Student: The target is a bacterial arsenate reductase: MIQADTPKRHVLFLCTHNSARSILAEGILNDLGSERFVAHSAGSQPAGQPNPHALELLSSRGIDTSSMRSKSWDEFAQPDAPRIDFIFTVCDNAAGETCPIWPGHPAKAHWGVPDPSQVRGEPEEVRKAFLQTYLQLRTRIELFLDLPLEKLEVADAQQRLQEMANRLRARGQ

The starting design is a 75-residue minibinder: QSFEEIMVIFGFDRAEVILNRLMSQAYESGDSKKYSRAEKALDRVDELFAEFKASGDYDLEKAKEKLQAILKEAQ

Predicted complex (target, then binder):
Amino acid sequence: MIQADTPKRHVLFLCTHNSARSILAEGILNDLGSERFVAHSAGSQPAGQPNPHALELLSSRGIDTSSMRSKSWDEFAQPDAPRIDFIFTVCDNAAGETCPIWPGHPAKAHWGVPDPSQVRGEPEEVRKAFLQTYLQLRTRIELFLDLPLEKLEVADAQQRLQEMANRLRARGQ
Amino acid sequence: QSFEEIMVIFGFDRAEVILNRLMSQAYESGDSKKYSRAEKALDRVDELFAEFKASGDYDLEKAKEKLQAILKEAQ
Repeated sequence: MIQADTPKRHVLFLCTHNSARSILAEGILNDLGSERFVAHSAGSQPAGQPNPHALELLSSRGIDTSSMRSKSWDEFAQPDAPRIDFIFTVCDNAAGETCPIWPGHPAKAHWGVPDPSQVRGEPEEVRKAFLQTYLQLRTRIELFLDLPLEKLEVADAQQRLQEMANRLRARGQ
Repeated sequence: QSFEEIMVIFGFDRAEVILNRLMSQAYESGDSKKYSRAEKALDRVDELFAEFKASGDYDLEKAKEKLQAILKEAQ
């Protein structure tokens, strides 16, 4: 029996520059949750291109990065932009920034992780930082994918998503 | 922070993901015993991590062994 697909929900990952953390998160969710979700990323002060280490890491995991861009969150305020159902801030600075009023009142959570692009040193130390960030974001995304979102009201979903992040931070993640 | 420490901590994250999945499944099926087992196992994971943090000895094989035992009891 052929049935029409249920419309996918849209998820927006935000960080200031949209170069490392939000790029990683976008790639991870589109890889793991593409049957249910479309992931996007944006920033308040976009760097202009994704960080090469972030793209290399995603590519090494078999994730297609060819369409990924560093872009302004203003693109999601345009009339033809997709309606966003979930917003995650993945850096602490973005959580405190004045952002657009998002149509549809998306569920929100603050999933801040350390900025791997601030790490200086030998190439292996930089790659280790990006791997650690990737693993932290992947864990958050896997927990998100396993929530019974169809049974949760928006406020409950927001609370559960924030509690998940708080538990991980208590473990140093 | 060493690569081994990173991988050990990630192992705890993996255990949390698995246990939360079990709890979600139990919630959807109304299986309160399965839910309670997974919830208690998550407490055991937290206690185990506290032991590793207190010791500072992030041995990957030891962590894998102990986490697998906790997960087995939850399933």

How does it sit?

Tutor: Every structure and outcome here comes from computational prediction, with no assay behind it. Residues mentioned with numbers above 100 are the target's, and the rest are the binder's.

Helix 1 makes most of the contacts. F10 rests on target L135, V17 and N20 lie against L143, and R14 and R21 form salt bridges with E142 and D146 respectively. The acidic D13 pairs with target R171, while E16 and helix 2's D46 pair with both R167 and R171.

Student: Does S24H improve predicted binding over the start?

Tutor: No, it declines sharply. In helix 1, S24 hydrogen-bonds to the backbone of target D146, whereas histidine only grazes D146 and P148. Its ring probably cannot adopt the bonding geometry, and a new salt bridge from E28 to target K151 does not compensate.

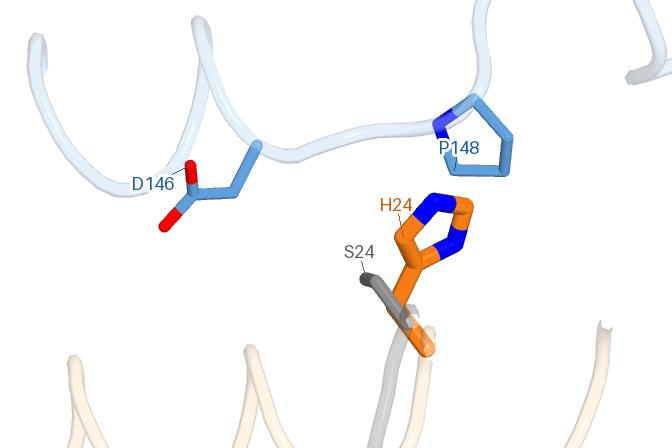
S24H beside target D146 and P148, with the old side chain gray, the new one orange and target residues blue. Throughout, dashed lines are the polar contacts of just the one model drawn; only those that persist from model to model count as bonds in the text.

Student: What is your estimate for I9Q with F10I?

Tutor: They are predicted to impair binding greatly. I9 lies against target R171 and Q173, which glutamine hardly reaches. Isoleucine at 10 still meets L135, though without a broad aromatic face. Either edit could be responsible.

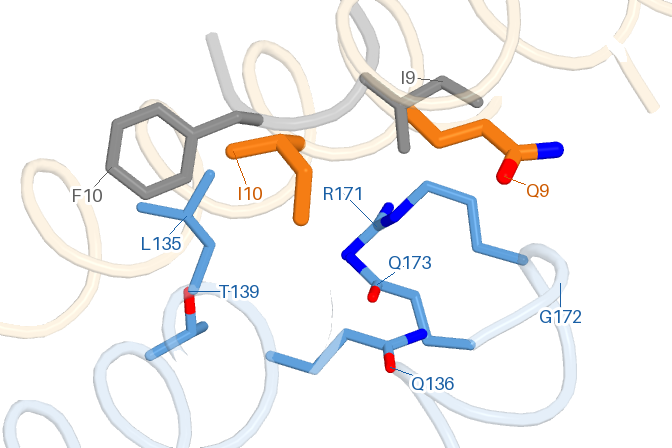
I9Q and F10I near target L135, R171 and Q173.

Student: True or false: with I9T and F10M, modelled binding stays about equal?

Tutor: False; it is predicted to be far worse. The smaller threonine keeps target R171 but loses Q173, while methionine stays on L135. Along the helix, D13 gains L168, but I6 loses Q132 and V17 loses E142.

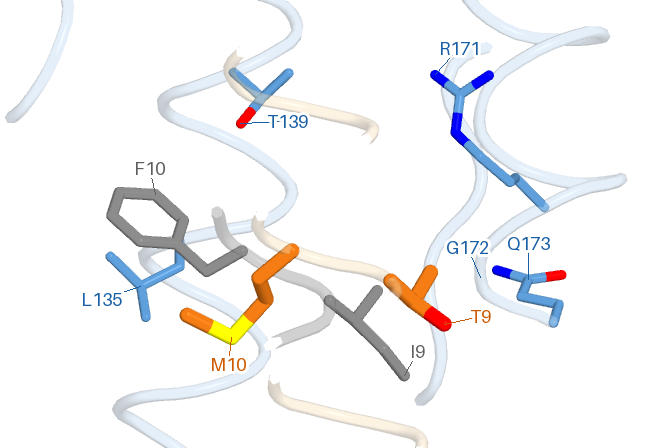
I9T and F10M near target L135, R171 and Q173.

Student: Is predicted binding worse or better with D13H, V17Y, R21K and F49Q?

Tutor: Much worse in the prediction, with no reliable placement of the binder. The edits remove D13's charge and F49's ring, both partners of target R171, and alter the contacts with L143 and D146. Their effects cannot be separated.

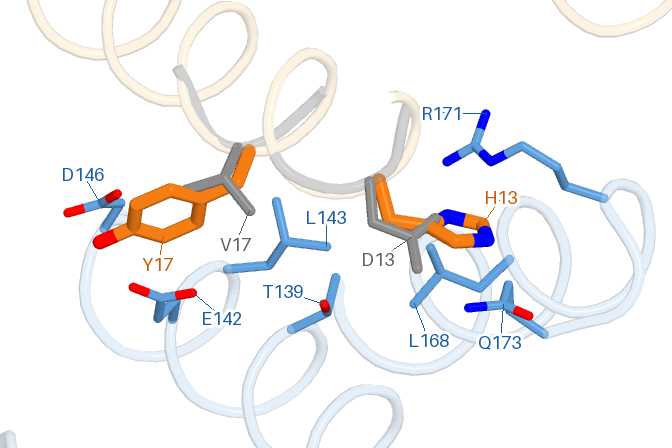
D13H and V17Y, laid onto the earlier design's pose, near target E142, L143 and R171.

Student: Does R44K improve on the current lead?

Tutor: No, predicted binding is on a par, so R44 stays. Neither side chain makes a lasting target contact from this helix 2 position.

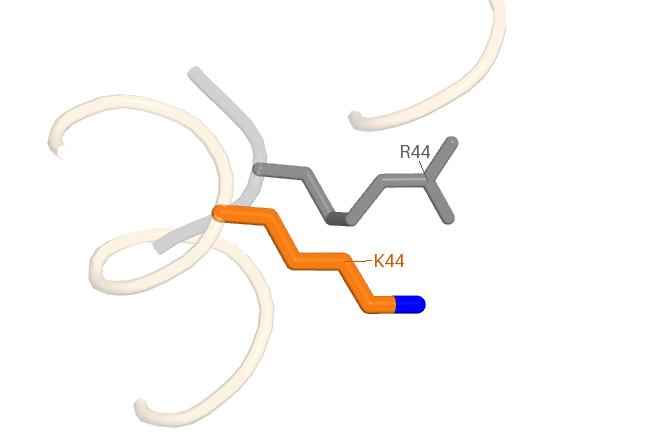
R44K, with no target residue close enough to draw.

Student: What would you expect from D13E?

Tutor: It is expected to impair binding severely. Aspartate sits against target T139, pairs with R171 and hydrogen-bonds to Q173. Glutamate keeps the charge, yet the binder no longer docks convincingly, suggesting that this site cannot accommodate an extra methylene.

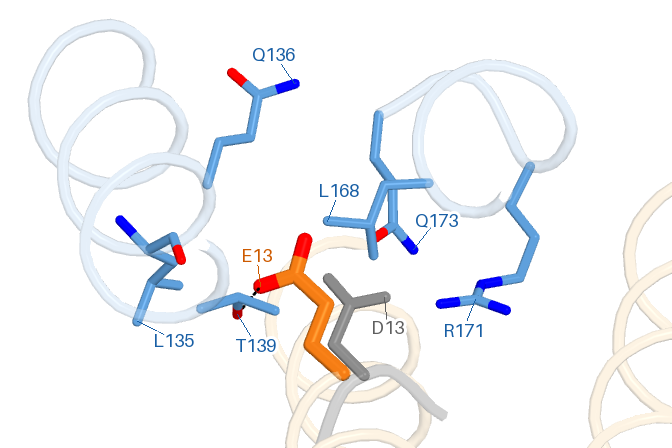
D13E among target T139, L168, R171 and Q173.

Student: Suppose I claim that F10Y with K66M matches the current lead.

Tutor: False; modelled binding is worse. Tyrosine keeps target L135 and adds a hydrogen bond to R138, while position 66 in helix 3 has no stable target contact either way. The contacts do not explain the decline.

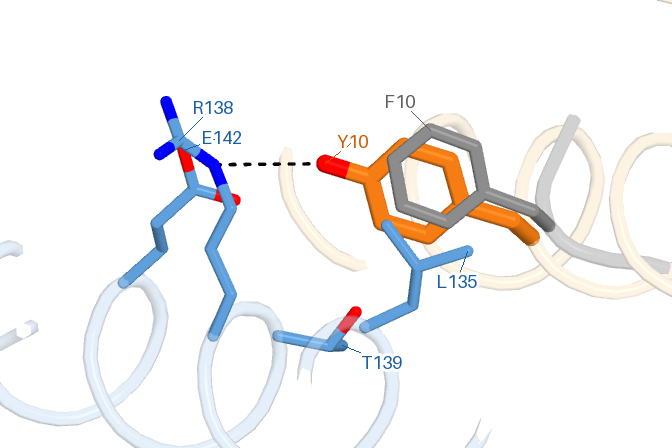
F10Y near target L135 and R138.

Student: Is computed binding worse or better with I9R?

Tutor: Better in the prediction, and this becomes the current lead. Arginine keeps the contact with target Q173 and hydrogen-bonds to R171's backbone, which isoleucine's side chain cannot do. Its reach and donor groups probably suit the target's tail. Y27 also gains contact with target L152.

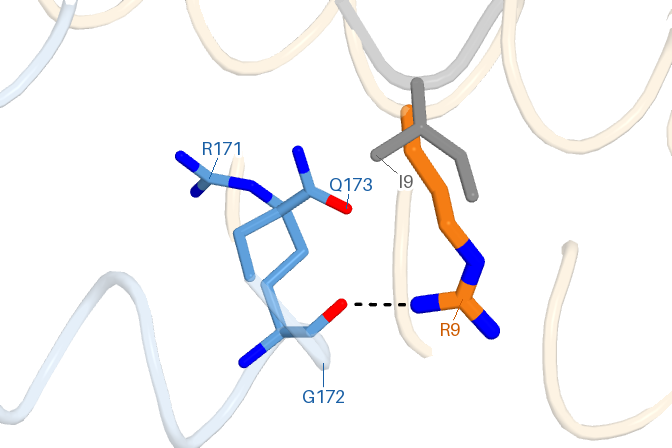
I9R beside target R171, G172 and Q173.

Student: Does R9L improve on that?

Tutor: No, predicted binding declines. Leucine touches target Q173 but gives up the bond to R171's backbone, supporting the idea that this bond matters. I6 gains contact with target K128, which is not enough.

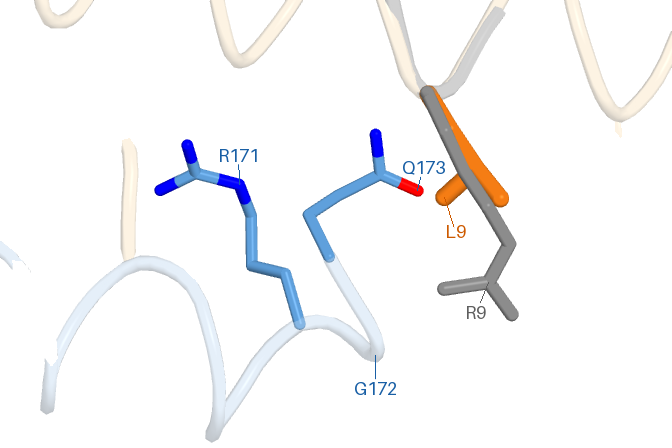
R9L beside target R171, G172 and Q173.

Student: What is your estimate for F10Y, E16T, E51K and L71I?

Tutor: They are predicted to maintain binding, and are not carried forward. T16 trades salt bridges with target R167 and R171 for a hydrogen bond to R171, and F12 loses R171. New contacts from N20 to target R160 and M164 may offset that. Y10 stays on L135, while positions 51 and 71 remain outside the interface.

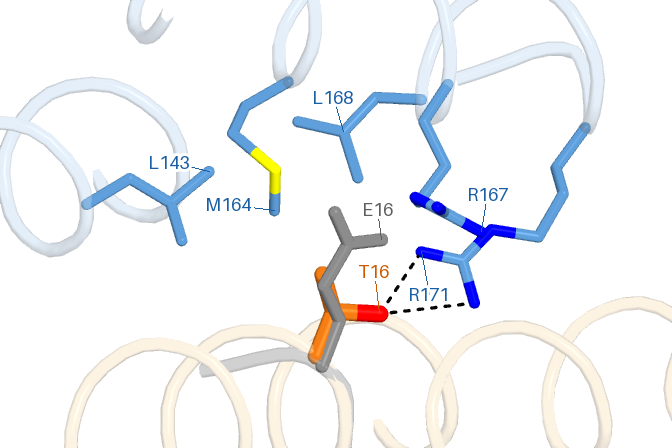
E16T near target M164, R167 and R171.

Student: True or false: R9E with L42Q is predicted to bind about as well as the current lead?

Tutor: False; computed binding is far worse, and the binder's placement is uncertain. Glutamate cannot donate R9's hydrogen bond to the target backbone, and glutamine makes helix 2's nonpolar contact with R167 polar. Either could contribute.

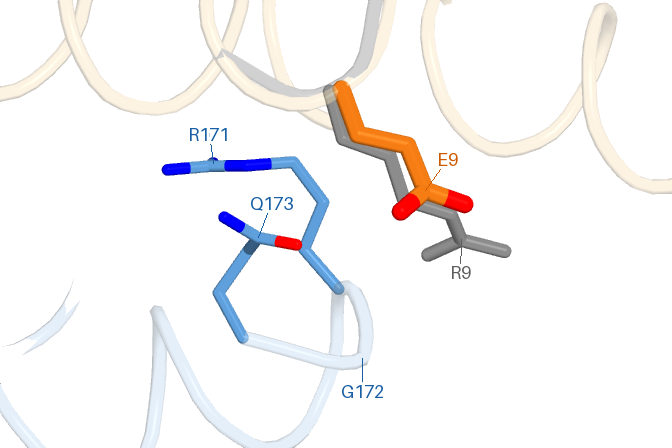
R9E, laid onto the earlier design's pose, near target R171, G172 and Q173.

Student: Worse or better with Q1P?

Tutor: Predicted binding is worse. In the current lead, Q1 in the opening loop only brushes target Q132. With proline, the backbone hydrogen-bonds to K128, an apparent gain that leaves the result unexplained.

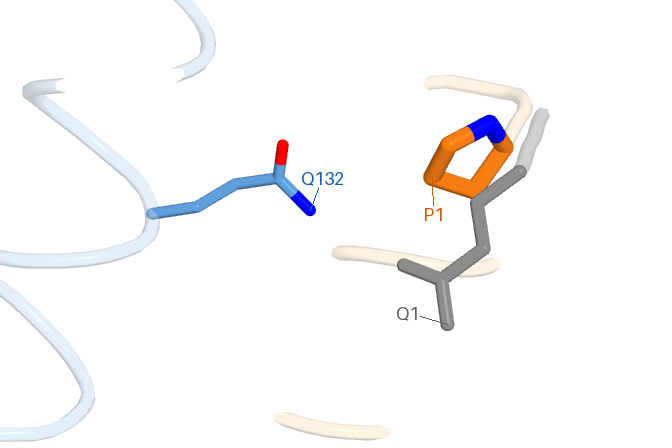
Q1P near target Q132.

Student: Do E16Q, S24K, E28V and L42S improve predicted binding?

Tutor: No, it is expected to fall steeply, and no dependable binding position emerges. In the current lead, E16 pairs with target R167 and R171, E28 pairs with K151, S24 bonds to D146's backbone, and L42 leans on R167. Removing acids and adding a lysine near these basic residues plausibly hurts.

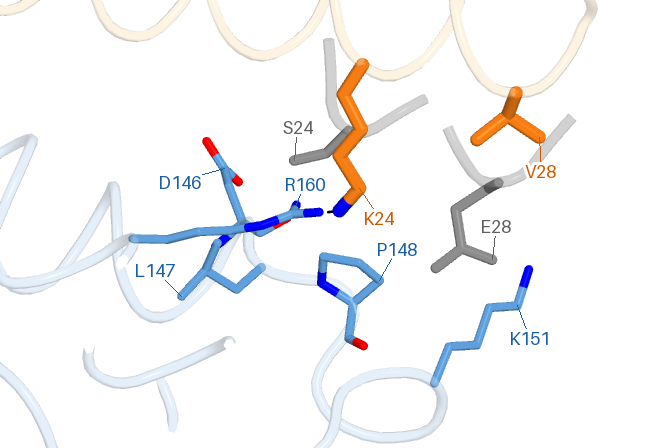
S24K and E28V near target D146, P148, K151 and R160.

Student: How would you judge the round with Q1P, F10Y, R14Q and S24N?

Tutor: It is predicted to improve binding, and all four edits join the current lead. Q14 replaces the salt bridge to target E142 with a hydrogen bond and removes a positive charge near R138. N24 keeps the bond to D146's backbone and adds one to R160, as an amide can both donate and accept. P1's backbone bonds to K128, and Y10 stays on L135.

Elsewhere, F3, I6 and D46 gain target contacts, while Y27 loses P148 and L152. Less repulsion and the extra bond are plausible reasons, but no edit can take sole credit, and Q1P alone is unfavorable.

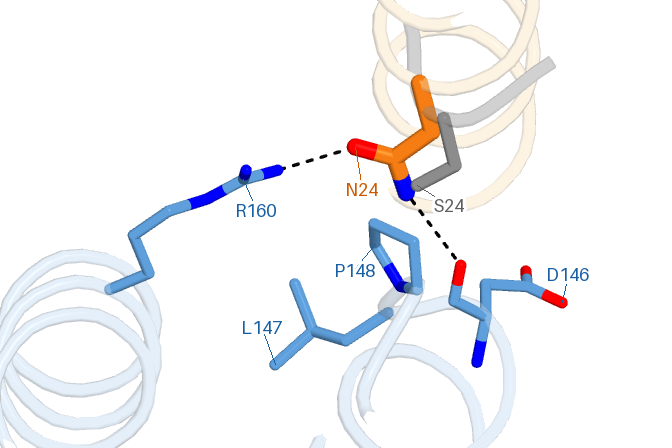
S24N near target D146, P148 and R160.

Student: Is it true that Y10M leaves predicted binding about equal?

Tutor: No, it is modelled as worse. Both residues touch target L135, so the contacts give no clear reason. A rigid ring may cover that leucine better than a flexible chain.

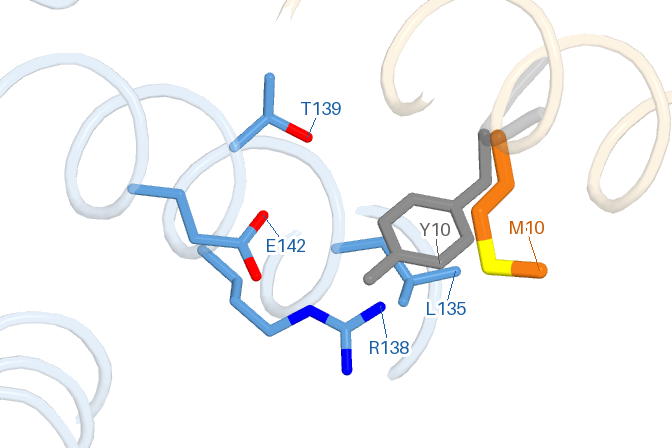
Y10M near target L135 and R138.

Student: Is modelled binding worse or better with F3Y and Y27W?

Tutor: Better by prediction, and both are kept. Y3 retains target L131, adds K128 and hydrogen-bonds to E124. At helix 1's other end, where Y27 has no persistent contact, the larger tryptophan lies across P148, K151 and L152. Either end, or both, may supply the gain.

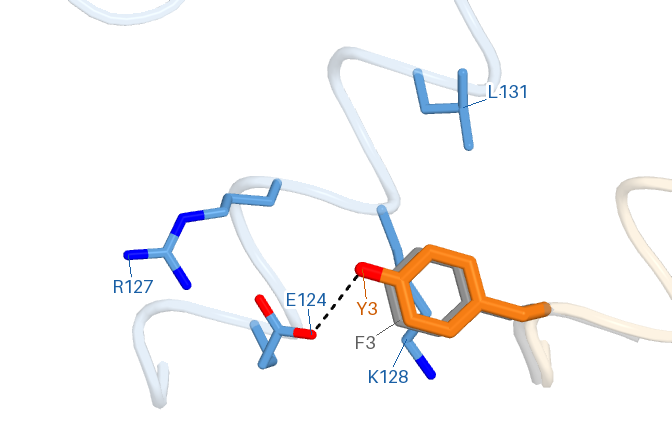
F3Y near target E124, K128 and L131.

Student: Does I6V with D13P improve on the current lead?

Tutor: No, predicted binding drops sharply. Valine keeps target L131 and Q132 but loses K128. Proline retains only T139, giving up L168, R171 and Q173, and may distort the helix. Y3's bond to E124 and R9's to R171 also disappear, although R9's backbone gains one to Q173.

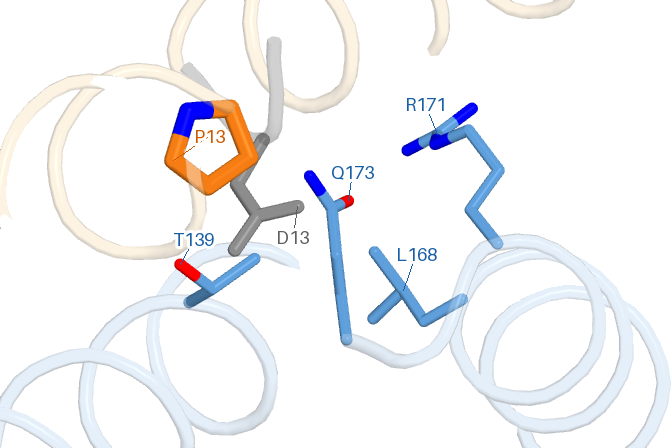
D13P among target T139, L168, R171 and Q173.

Student: What is your estimate for M7F?

Tutor: It is expected to maintain binding, so M7 stays. In helix 1, phenylalanine settles against target L135, which methionine only skims. Y10 already covers that leucine, perhaps leaving little to gain.

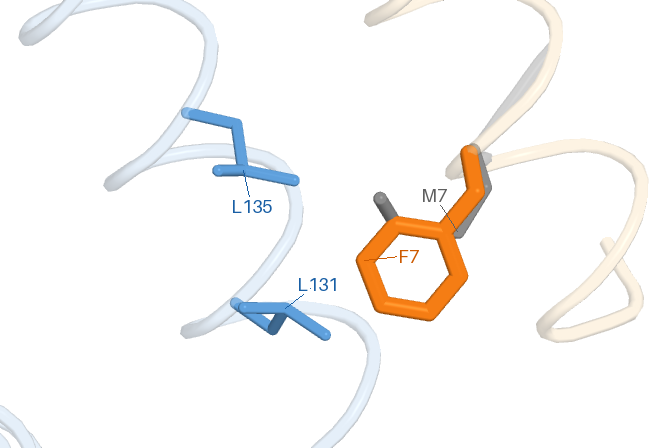
M7F near target L131 and L135.

Student: Which design is best overall?

Tutor: The one carrying Q1P, F3Y, I9R, F10Y, R14Q, S24N and Y27W, predicted to bind far better than the start: PSYEEIMVRYGFDQAEVILNRLMNQAWESGDSKKYSRAEKALDRVDELFAEFKASGDYDLEKAKEKLQAILKEAQ

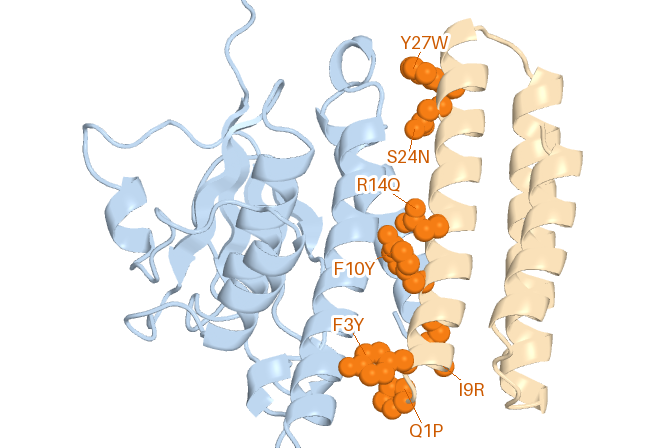
The final complex, with the target pale blue, the binder pale orange and side chains that differ from the start as orange spheres.

Student: What does this target want from a binder?

Tutor: The predictions favor a helix presenting acids to target R167 and R171, above all aspartate at 13, supported by E16 and by D46 on helix 2, with L42 and F49 packed alongside. They favor side chains that bond to the target's backbone: arginine at 9, and a compact polar residue such as serine or asparagine at 24.

They also favor an aromatic ring at 10 against target L135. Tyrosine at 3, neutral glutamine at 14 and tryptophan at 27 look useful, though each is supported only in combination. The predictions disfavor replacing D13, even with glutamate, putting histidine at 24, shortening R9, or stripping several charged and nonpolar contacts at once.